# Reading a Binding Site Around One Arginine: An Antibody Fv Against a LytTR-Type Domain

One arginine dominates this site. It lies in a strand in the middle of the epitope, carries a positive charge, and draws contacts from both chains of the antibody. The target is an HTH LytTR-type domain-containing protein from Paenibacillus; LytTR domains are best known as DNA-binding modules in bacterial regulators. The binder is an antibody Fv made of a heavy variable domain (VH) and a light one (VL).

Target sequence: MQVQVFEISNDTPAMIHEDDILYVTINIVEGYRVKTKEGKYFNFPTAKFFMGHIPFVQVDRNLLVNKTNVVSIEGATMKLTNGEELKGSHSRQVQINELLSI

Starting design: VH: QVQLVESGPGRVKPSQTLSLTCTVSGDSISDYFEEWNWIRQPAGKELEWIGRIESDGITTYNPSLKSRVTISVDRSKNEFSLTLNSVTAADTAVYFCGRLMLLIREGYWGQGTLVTVSS VL: AIQMTQSPSTLSASVGDRVTITCRASQDIRGYLAWYQQKPGKAPKLLIYDASIFLSGVPTRFSGSGSGTEFTLTISSLQPDDFASYYCQQDDGTGTFGRGTKVEIK

This is the structural model for those sequences.
Amino acid sequence: MQVQVFEISNDTPAMIHEDDILYVTINIVEGYRVKTKEGKYFNFPTAKFFMGHIPFVQVDRNLLVNKTNVVSIEGATMKLTNGEELKGSHSRQVQINELLSI
Amino acid sequence: QVQLVESGPGRVKPSQTLSLTCTVSGDSISDYFEEWNWIRQPAGKELEWIGRIESDGITTYNPSLKSRVTISVDRSKNEFSLTLNSVTAADTAVYFCGRLMLLIREGYWGQGTLVTVSS
Amino acid sequence: AIQMTQSPSTLSASVGDRVTITCRASQDIRGYLAWYQQKPGKAPKLLIYDASIFLSGVPTRFSGSGSGTEFTLTISSLQPDDFASYYCQQDDGTGTFGRGTKVEIK
Repeated sequence: MQVQVFEISNDTPAMIHEDDILYVTINIVEGYRVKTKEGKYFNFPTAKFFMGHIPFVQVDRNLLVNKTNVVSIEGATMKLTNGEELKGSHSRQVQINELLSI
Repeated sequence: QVQLVESGPGRVKPSQTLSLTCTVSGDSISDYFEEWNWIRQPAGKELEWIGRIESDGITTYNPSLKSRVTISVDRSKNEFSLTLNSVTAADTAVYFCGRLMLLIREGYWGQGTLVTVSS
Repeated sequence: AIQMTQSPSTLSASVGDRVTITCRASQDIRGYLAWYQQKPGKAPKLLIYDASIFLSGVPTRFSGSGSGTEFTLTISSLQPDDFASYYCQQDDGTGTFGRGTKVEIK
């Protein structure tokens, strides 16, 4: 599915495929941000789109991960397809442990 | 405008089950990014967290109470509830419910309800 | 189980004073720390979560800092409304509260 996002520097609209999204962060100051496989951040109007939308899973208060981009898990740490490590909350350890399940 | 009100029996006999309900008014509880908490405070003592349930159904409980506690939500009634089994005098406290919407930096607490465990 | 050691237990201060309250966790809790204010006979009020993010309506004289095991709540210039008890809480997993700090008028 294609998702409309916005360039941080100038709010120019862009279209990205949801499979290219590594994770979504929610920051009170900066709003909602999408991190892509290419290592770029984009603005997004609301995290609500991603909530309850497979393959996105909430792993912390302000963090959703795209489970299709998780390679391995150690404790609450998720290794992503781009080599980045993402840390979730202990309260969500069960959900994190299940990210690699079908 | 948002208000939380705890309701339930003021007295519970030892070994019985304490059940409390938190009713939310002035707003509907959301399917997203909310945490619903219970805390308690014995007279003259510090706060003790009991547990929470989050919008996606994830529950987290104080390990010291985990075997006896259940927190649940009823969205149709705009309520969330606390059940504490096998109570003793040590469970006598003021019980507070809380609704936290931390992504928008909002949080609301009820005024508390005293529950006394006695014969 | 995570233990939260809060200090001091009681603090006497005057209006205008800078007040610092410390909370130490028995193990690394990253930034999962909340600060509550409570006045006698009233419900607790959440001031700060995730160590440093303050809720709407919390005066800017309040600030939180720290990560890992050491955290502080600072009131830069104490006001009459700030005489209360303050509790830190580890809020990822165990929910453990510190024993509280009572801030009293000198």

Residues are numbered sequentially along each chain. The central arginine is target R61. In the starting design, VH E35, VL D50 and VL D91 form salt bridges with it, while VH L102 lies against it. A second arginine, R92, pairs with VH E54 and VH D56. Around them are a greasy patch (I26, I28, M51) and a polar edge (S89, H90, S91).

Every structure and every outcome below is computed, judged from predicted models of the interface, and none has been measured. Each step alters the current lead, which changes only when a step is predicted to improve on it.

## 1. VL I53E

I53 sits in CDR-L2, where it only grazes target I28. The replacement trades a greasy side chain for an acid.

When I53E is introduced into the current lead, predicted binding to the target holds steady, and the lead stays as it was. E53 finds no lasting partner on the target. The old contact was slight, so there was probably little to lose.

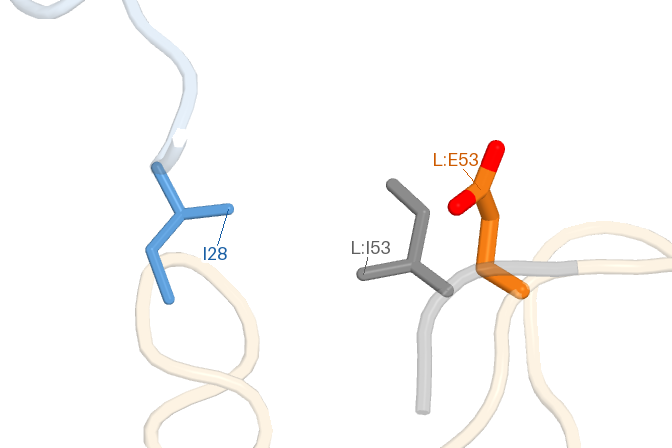
VL I53E beside target I28, with the old side chain in gray, the new one in orange and the target in blue. These views use one predicted model apiece and draw its polar contacts as dashes; the text counts only contacts that most of the models share.

## 2. VH E35D

E35, in CDR-H1, forms a salt bridge with R61. Aspartate keeps the charge on a shorter side chain.

Once E35D is introduced, the binder becomes a weaker one by prediction, so E35 stays. D35 has no steady contact with the target, and VL D92 also loses hydrogen bonds to S91. The likely reason is length: the shorter acid seems not to reach R61.

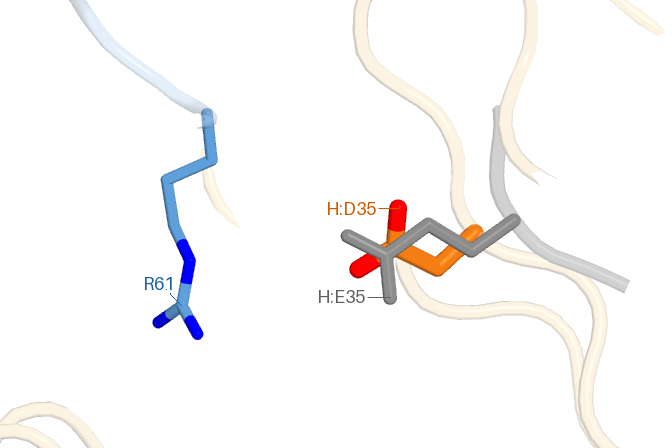
VH E35D and target R61.

## 3. VH L102K

L102, in CDR-H3, lies against R61. Lysine replaces its greasy side chain with a long, positively charged one.

The L102K mutation compromises predicted affinity for the target and is not carried forward. K102 does gain hydrogen bonds, to N62 and to the backbone of R61. But it also places a positive charge close to R61's own, and that repulsion may outweigh the gains.

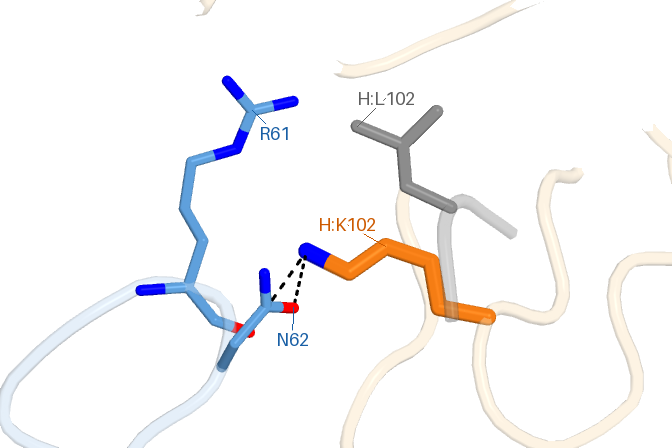
VH L102K with target R61 and N62.

## 4. VL G93S

G93, in CDR-L3, makes a hydrogen bond to S91 through its backbone. Serine adds a small polar side chain.

When G93S is introduced into the current lead, predicted binding improves, and the variant becomes the new lead. S93 gives up the bond to S91 but rests against H90, and the backbone of neighboring VL D91 now hydrogen-bonds to R61. Having a side chain where glycine had none may account for the contact with H90.

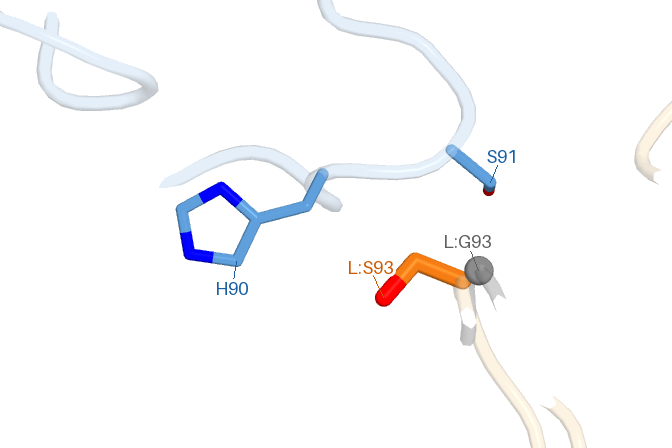
VL G93S with target H90 and S91.

## 5. VH E35S, VH D56W and VL R30I

Three charged residues change together. E35 pairs with R61, and D56 in CDR-H2 pairs with R92. VL R30, in CDR-L1, lies along K87 and hydrogen-bonds to the backbone of G88.

Once all three are introduced, the binder becomes a much weaker one by prediction, and the lead is unchanged. The model is too uncertain to read new contacts from. Removing two acids that face arginines is a plausible cause, though the step cannot say which replacement matters most.

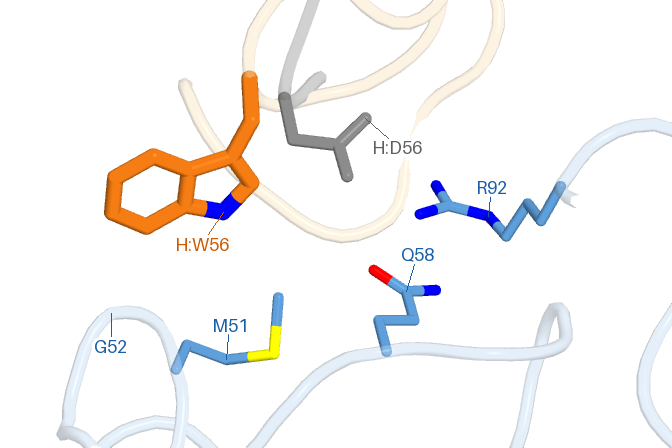
VH D56W, laid onto the earlier design's pose, near target M51, G52, Q58 and R92.

## 6. VH Y32W, VH E54D and VL D92F

VH Y32 leans on K48 and M51, and E54 forms a salt bridge with R92. VL D92 touches S89 and hydrogen-bonds to S91 and to the backbones of H90 and S91.

The combined mutations severely compromise predicted affinity, so none is kept. The binder settles into a shifted pose. W32 still covers K48 and M51, but D54 only brushes R92 and F92 merely rests against H90. Phenylalanine's side chain cannot hydrogen-bond as aspartate's does, which may contribute; the three effects remain entangled.

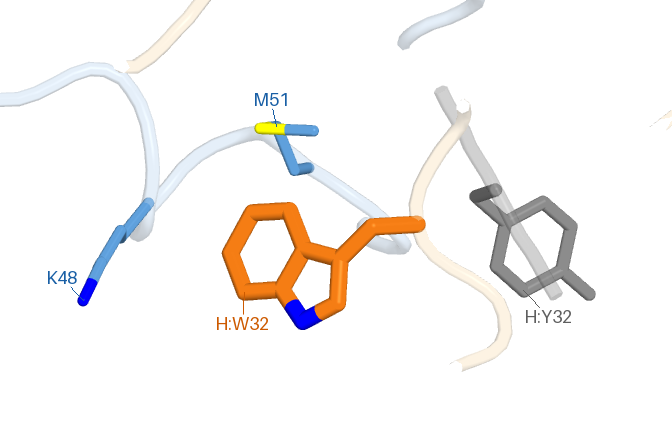
VH Y32W with target K48 and M51, the old binder laid onto the new pose.

## 7. VH Y32D

Here position 32 changes alone. Y32 still lies over K48 and M51, and aspartate is smaller and negatively charged.

When Y32D is introduced into the current lead, predicted binding declines, and tyrosine remains. D32 hardly meets K48 or M51. VL D92 gains a hydrogen bond to H90, but the VL D91 backbone bond to R61 disappears. The simplest inference is that the smaller side chain gives up tyrosine's broad contact.

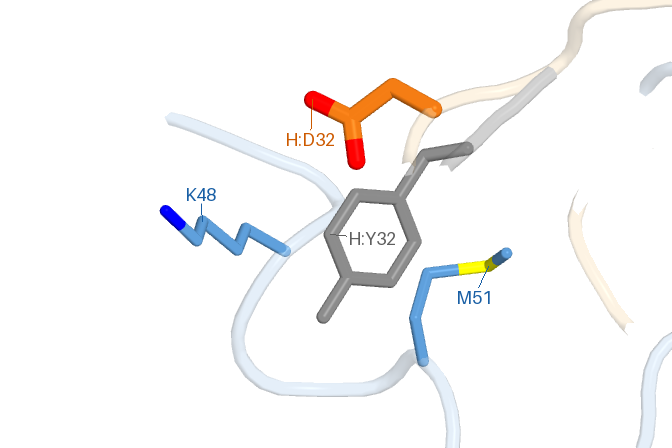
VH Y32D with target K48 and M51.

## 8. VH I58F

I58, in CDR-H2, rests against Q95. Phenylalanine is larger and aromatic.

Once I58F is introduced, the binder becomes a weaker one by prediction, and I58 is retained. F58 actually touches more of the target: S91, R92 and Q95. Elsewhere, VH R52 loses its hydrogen bond to S91 and the backbone of VL D91 loses its bond to R61. The contacts do not clearly explain the decline.

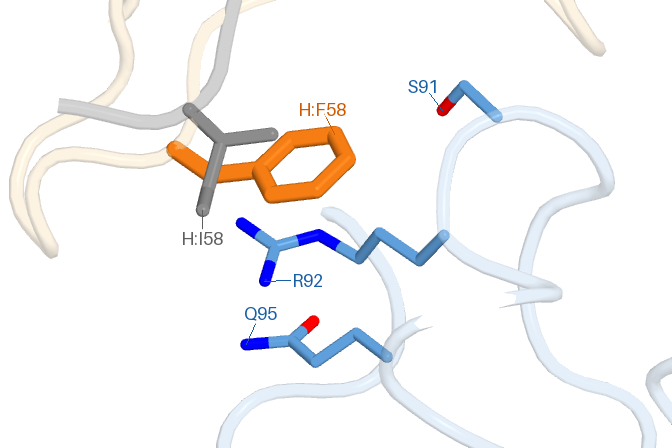
VH I58F with target S91, R92 and Q95.

## 9. VH L102S

L102 is back under test, still lying against R61. Serine is small and polar.

The L102S mutation strongly compromises predicted affinity for the target, and leucine stays. S102 keeps some contact with R61, and VL Y49 and VL D50 move against that arginine too. Hydrogen bonds to S91 from VH R52 and VL D92 are lost. Serine probably offers too little greasy surface here.

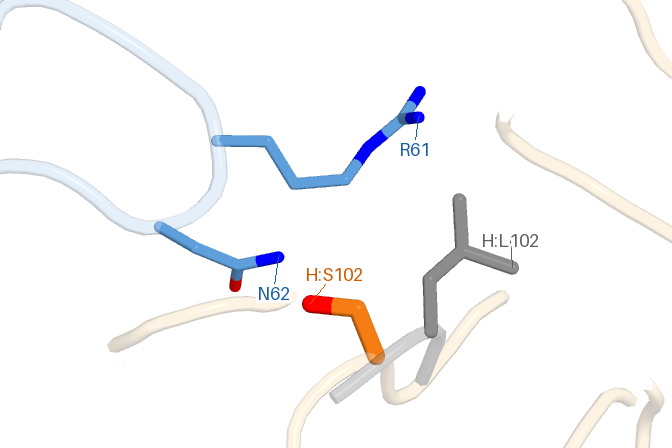
VH L102S with target R61 and N62.

## 10. VH E54D, VH L102Y and VL D91W

E54 pairs with R92, L102 touches R61, and VL D91 holds R61 through both a salt bridge and a backbone hydrogen bond.

When the three are introduced into the current lead, predicted binding declines sharply, and the lead stands. D54 keeps its salt bridge, and Y102 and W91 both lie against R61. Tryptophan, however, is neutral and cannot replace D91's salt bridge. That loss may matter, but no single replacement is isolated.

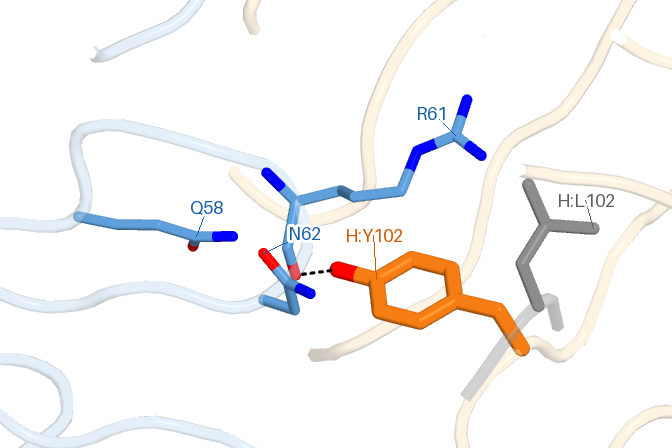
VH L102Y with target Q58, R61 and N62.

## 11. VH F33W, VH R52K and VH D56G

F33, in CDR-H1, fills the greasy patch of I26, A47 and M51. R52 sits near R61 and hydrogen-bonds to S91, while D56 pairs with R92.

Once these are introduced, the binder becomes a far weaker one by prediction, and all three are dropped. No trustworthy arrangement emerges, so new contacts cannot be described. Glycine has no side chain to pair with R92, which may be part of the problem.

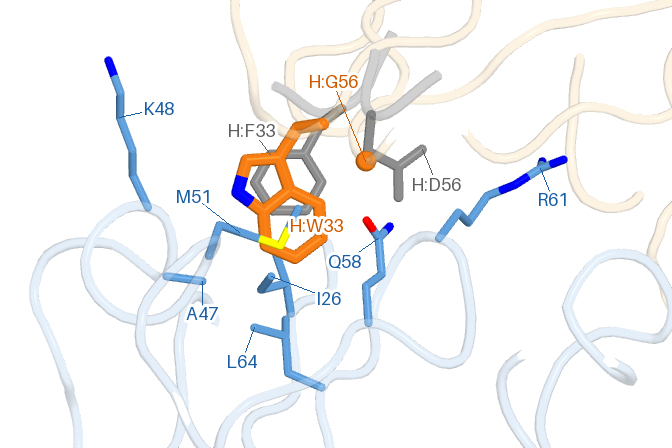
VH F33W and VH D56G near target I26, A47, K48, M51, Q58, R61 and L64.

## 12. VL D92G

D92 touches S89 and hydrogen-bonds to S91 and to the backbones of H90 and S91. Glycine removes the side chain.

The D92G mutation compromises predicted affinity for the target, so D92 remains. G92 just skims S91. VH I58 picks up contact with R92, but the hydrogen bonds from D92 are gone, and glycine has no side chain with which to remake them.

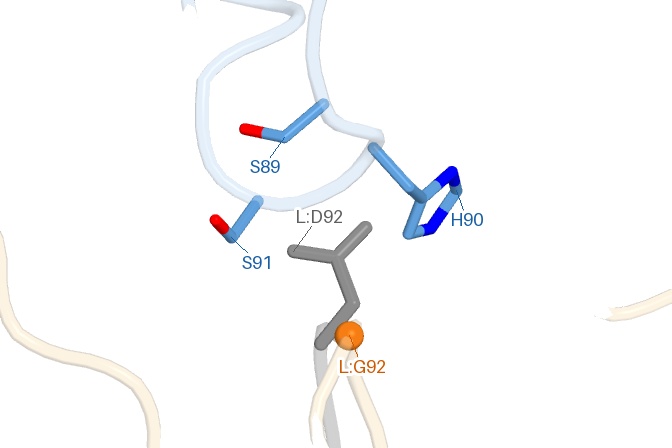
VL D92G with target S89, H90 and S91.

## 13. VH E54F, VH I58F and VH L103G

E54 pairs with R92, I58 rests against Q95, and L103 in CDR-H3 covers I26 and N62. Two positions become aromatic, and one loses its side chain.

When the trio is introduced into the current lead, predicted binding improves, and all three are carried forward. F54 lies against R61, F58 meets S91 and R92, and G103 scarcely contacts the target. VH F33 now also reaches target Y32 and N62. Aromatic rings can interact favorably with arginine's positive charge, a likely contributor. Since I58F alone did poorly, the setting seems to matter, and credit cannot be divided.

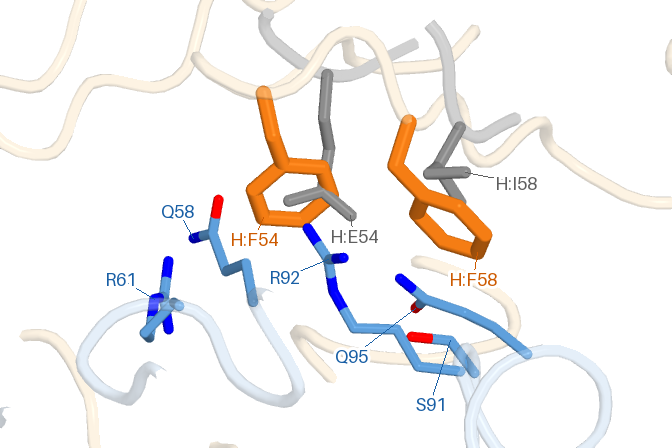
VH I58F and VH E54F with target Q58, R61, S91, R92 and Q95.

## 14. VH F33W, VH T60Q and VH R105K

F33 now touches I26, Y32, M51, N62 and L64 of the target. T60, in CDR-H2, skirts S91, and R105 in CDR-H3 covers I28.

Once the three are introduced, the binder becomes a much weaker one by prediction, and the lead holds. Q60 gains a hydrogen bond to S91 and K105 still covers I28. W33, though, keeps only I26 and M51 and adds Q58, while F54 leaves R61. Tryptophan's bulk may fit poorly at position 33, but this step does not isolate it.

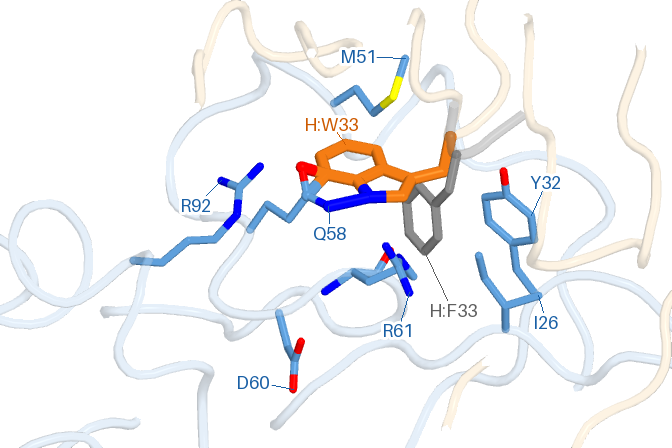
VH F33W with target I26, Y32, M51, Q58, D60, R61 and R92.

## 15. VH L102S

In the new lead, L102 touches I26 as well as R61. The same serine replacement is tried in these changed surroundings.

The L102S mutation compromises predicted affinity for the target, and leucine is kept. S102 still touches R61 and gains a hydrogen bond to N62, but contact with I26 is lost, and F54 comes away from R61. A small polar side chain is probably a poor match for greasy I26.

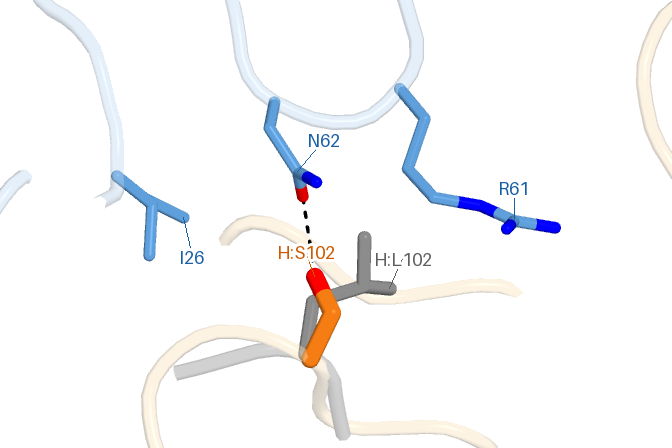
VH L102S with target I26, R61 and N62.

## 16. VH F33G, VH D56E and VL S93V

F33 spans the greasy patch, D56 touches Q58 and pairs with R92, and VL S93 lightly meets H90 and S91.

When all three are introduced into the current lead, predicted binding drops steeply, and none is adopted. The pose shifts. E56 keeps the salt bridge and V93 rests against H90, but G33 comes near only Q58. Deleting the aromatic side chain plausibly empties the greasy patch, although the other two changes may also contribute.

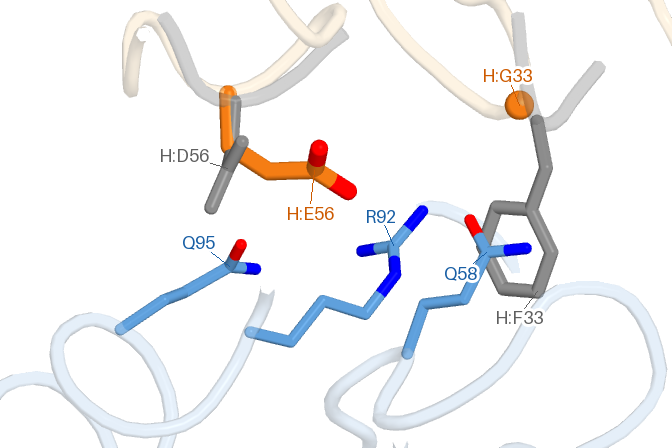
VH F33G and VH D56E near target Q58, R92 and Q95, the old binder laid onto the new pose.

## 17. VH Y32D

VH Y32 has lost its hold on K48 and M51 in this lead, and now only grazes the target's own Y32. Aspartate is tried here once more.

Once Y32D is introduced, the binder becomes a tighter one by prediction, and it takes over as the current lead. D32 hydrogen-bonds to target Y32, T46 and the backbone of A47. VH F33 also gains contact with R61 and L63. A compact, polar side chain seems to suit these polar partners, whereas in step 7 it found no such bonds.

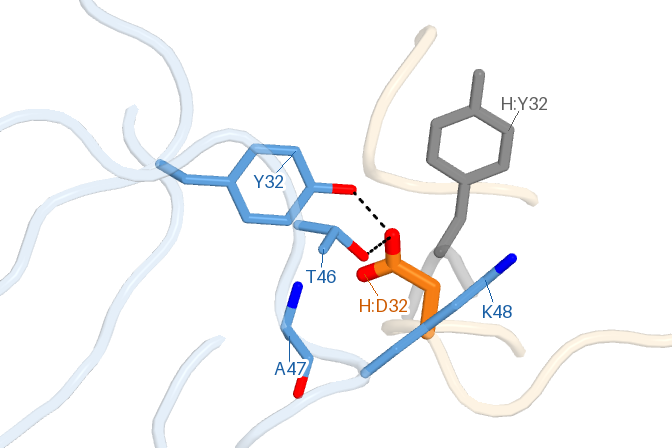
VH Y32D with target Y32, T46, A47 and K48.

## 18. VH F33Y, VH F54Y and VL Y49E

F33 covers a wide patch from I26 to L64, F54 lies against R61 and R92, and VL Y49, a framework residue, passes close to R61.

The combined mutations strongly compromise predicted affinity for the target, and the lead is unchanged. E49 does form a salt bridge with R61. But Y33 retains only I26 and M51, plus a hydrogen bond to the backbone of R61, and Y54 makes only glancing contacts. Tyrosine's added polar group may suit these spots less well than phenylalanine, though the changes came together.

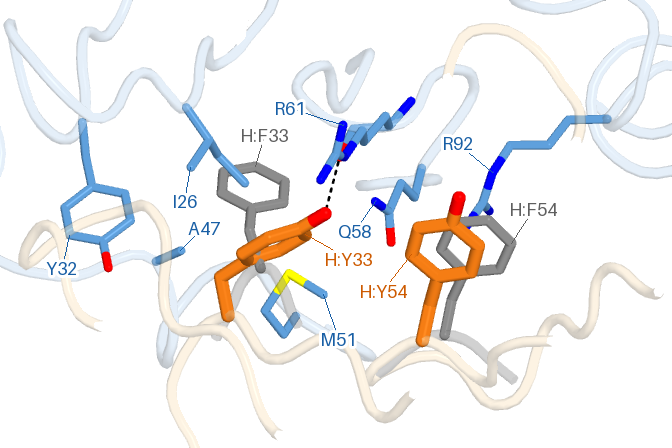
VH F33Y and VH F54Y with target I26, Y32, A47, M51, Q58, R61 and R92.

## The final design

The best design is the lead from step 17. It carries VL G93S and VH Y32D, E54F, I58F and L103G, and is predicted to bind far better than the starting design.

Final design: VH: QVQLVESGPGRVKPSQTLSLTCTVSGDSISDDFEEWNWIRQPAGKELEWIGRIFSDGFTTYNPSLKSRVTISVDRSKNEFSLTLNSVTAADTAVYFCGRLMLGIREGYWGQGTLVTVSS VL: AIQMTQSPSTLSASVGDRVTITCRASQDIRGYLAWYQQKPGKAPKLLIYDASIFLSGVPTRFSGSGSGTEFTLTISSLQPDDFASYYCQQDDSTGTFGRGTKVEIK

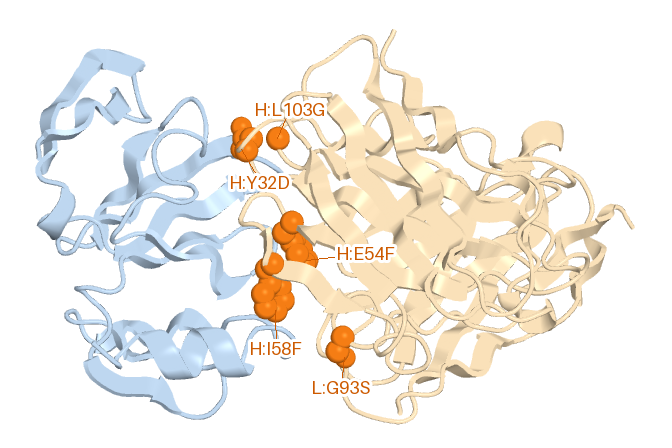
The whole final complex, target in pale blue and binder in pale orange, with side chains that differ from the start shown as orange spheres.

## What this target wants from a binder

The predictions favor surrounding R61 with both negative charge and greasy surface. VH E35 should stay glutamate, since shortening it alone weakened the prediction. VL D50 and D91 also pair with R61; D50 was never varied, and D91 was replaced only in company.

VH L102 should stay leucine: serine did poorly in two settings, and lysine did too. VH F33 fills the greasy patch around I26 and M51. Every step that altered it fared far worse, but always alongside other changes, so phenylalanine is the cautious choice.

Near R92, the predictions favor keeping an acid at VH D56, with aromatics at VH 54 and 58. The aromatic pair is supported only as part of a trio with L103G, and I58F alone did not help in the earlier setting. At the polar edge, VL D92 should keep its hydrogen-bonding side chain, and a small serine suits VL 93.

VH position 32 carries the broadest lesson. Aspartate weakened one lead and strengthened a later one, once its surroundings had changed. A replacement that fails in one setting may deserve another try when its neighbors are different. What to avoid is a positive charge at VH 102, the loss of acids that face the arginines, and polar or missing side chains where the target is greasy.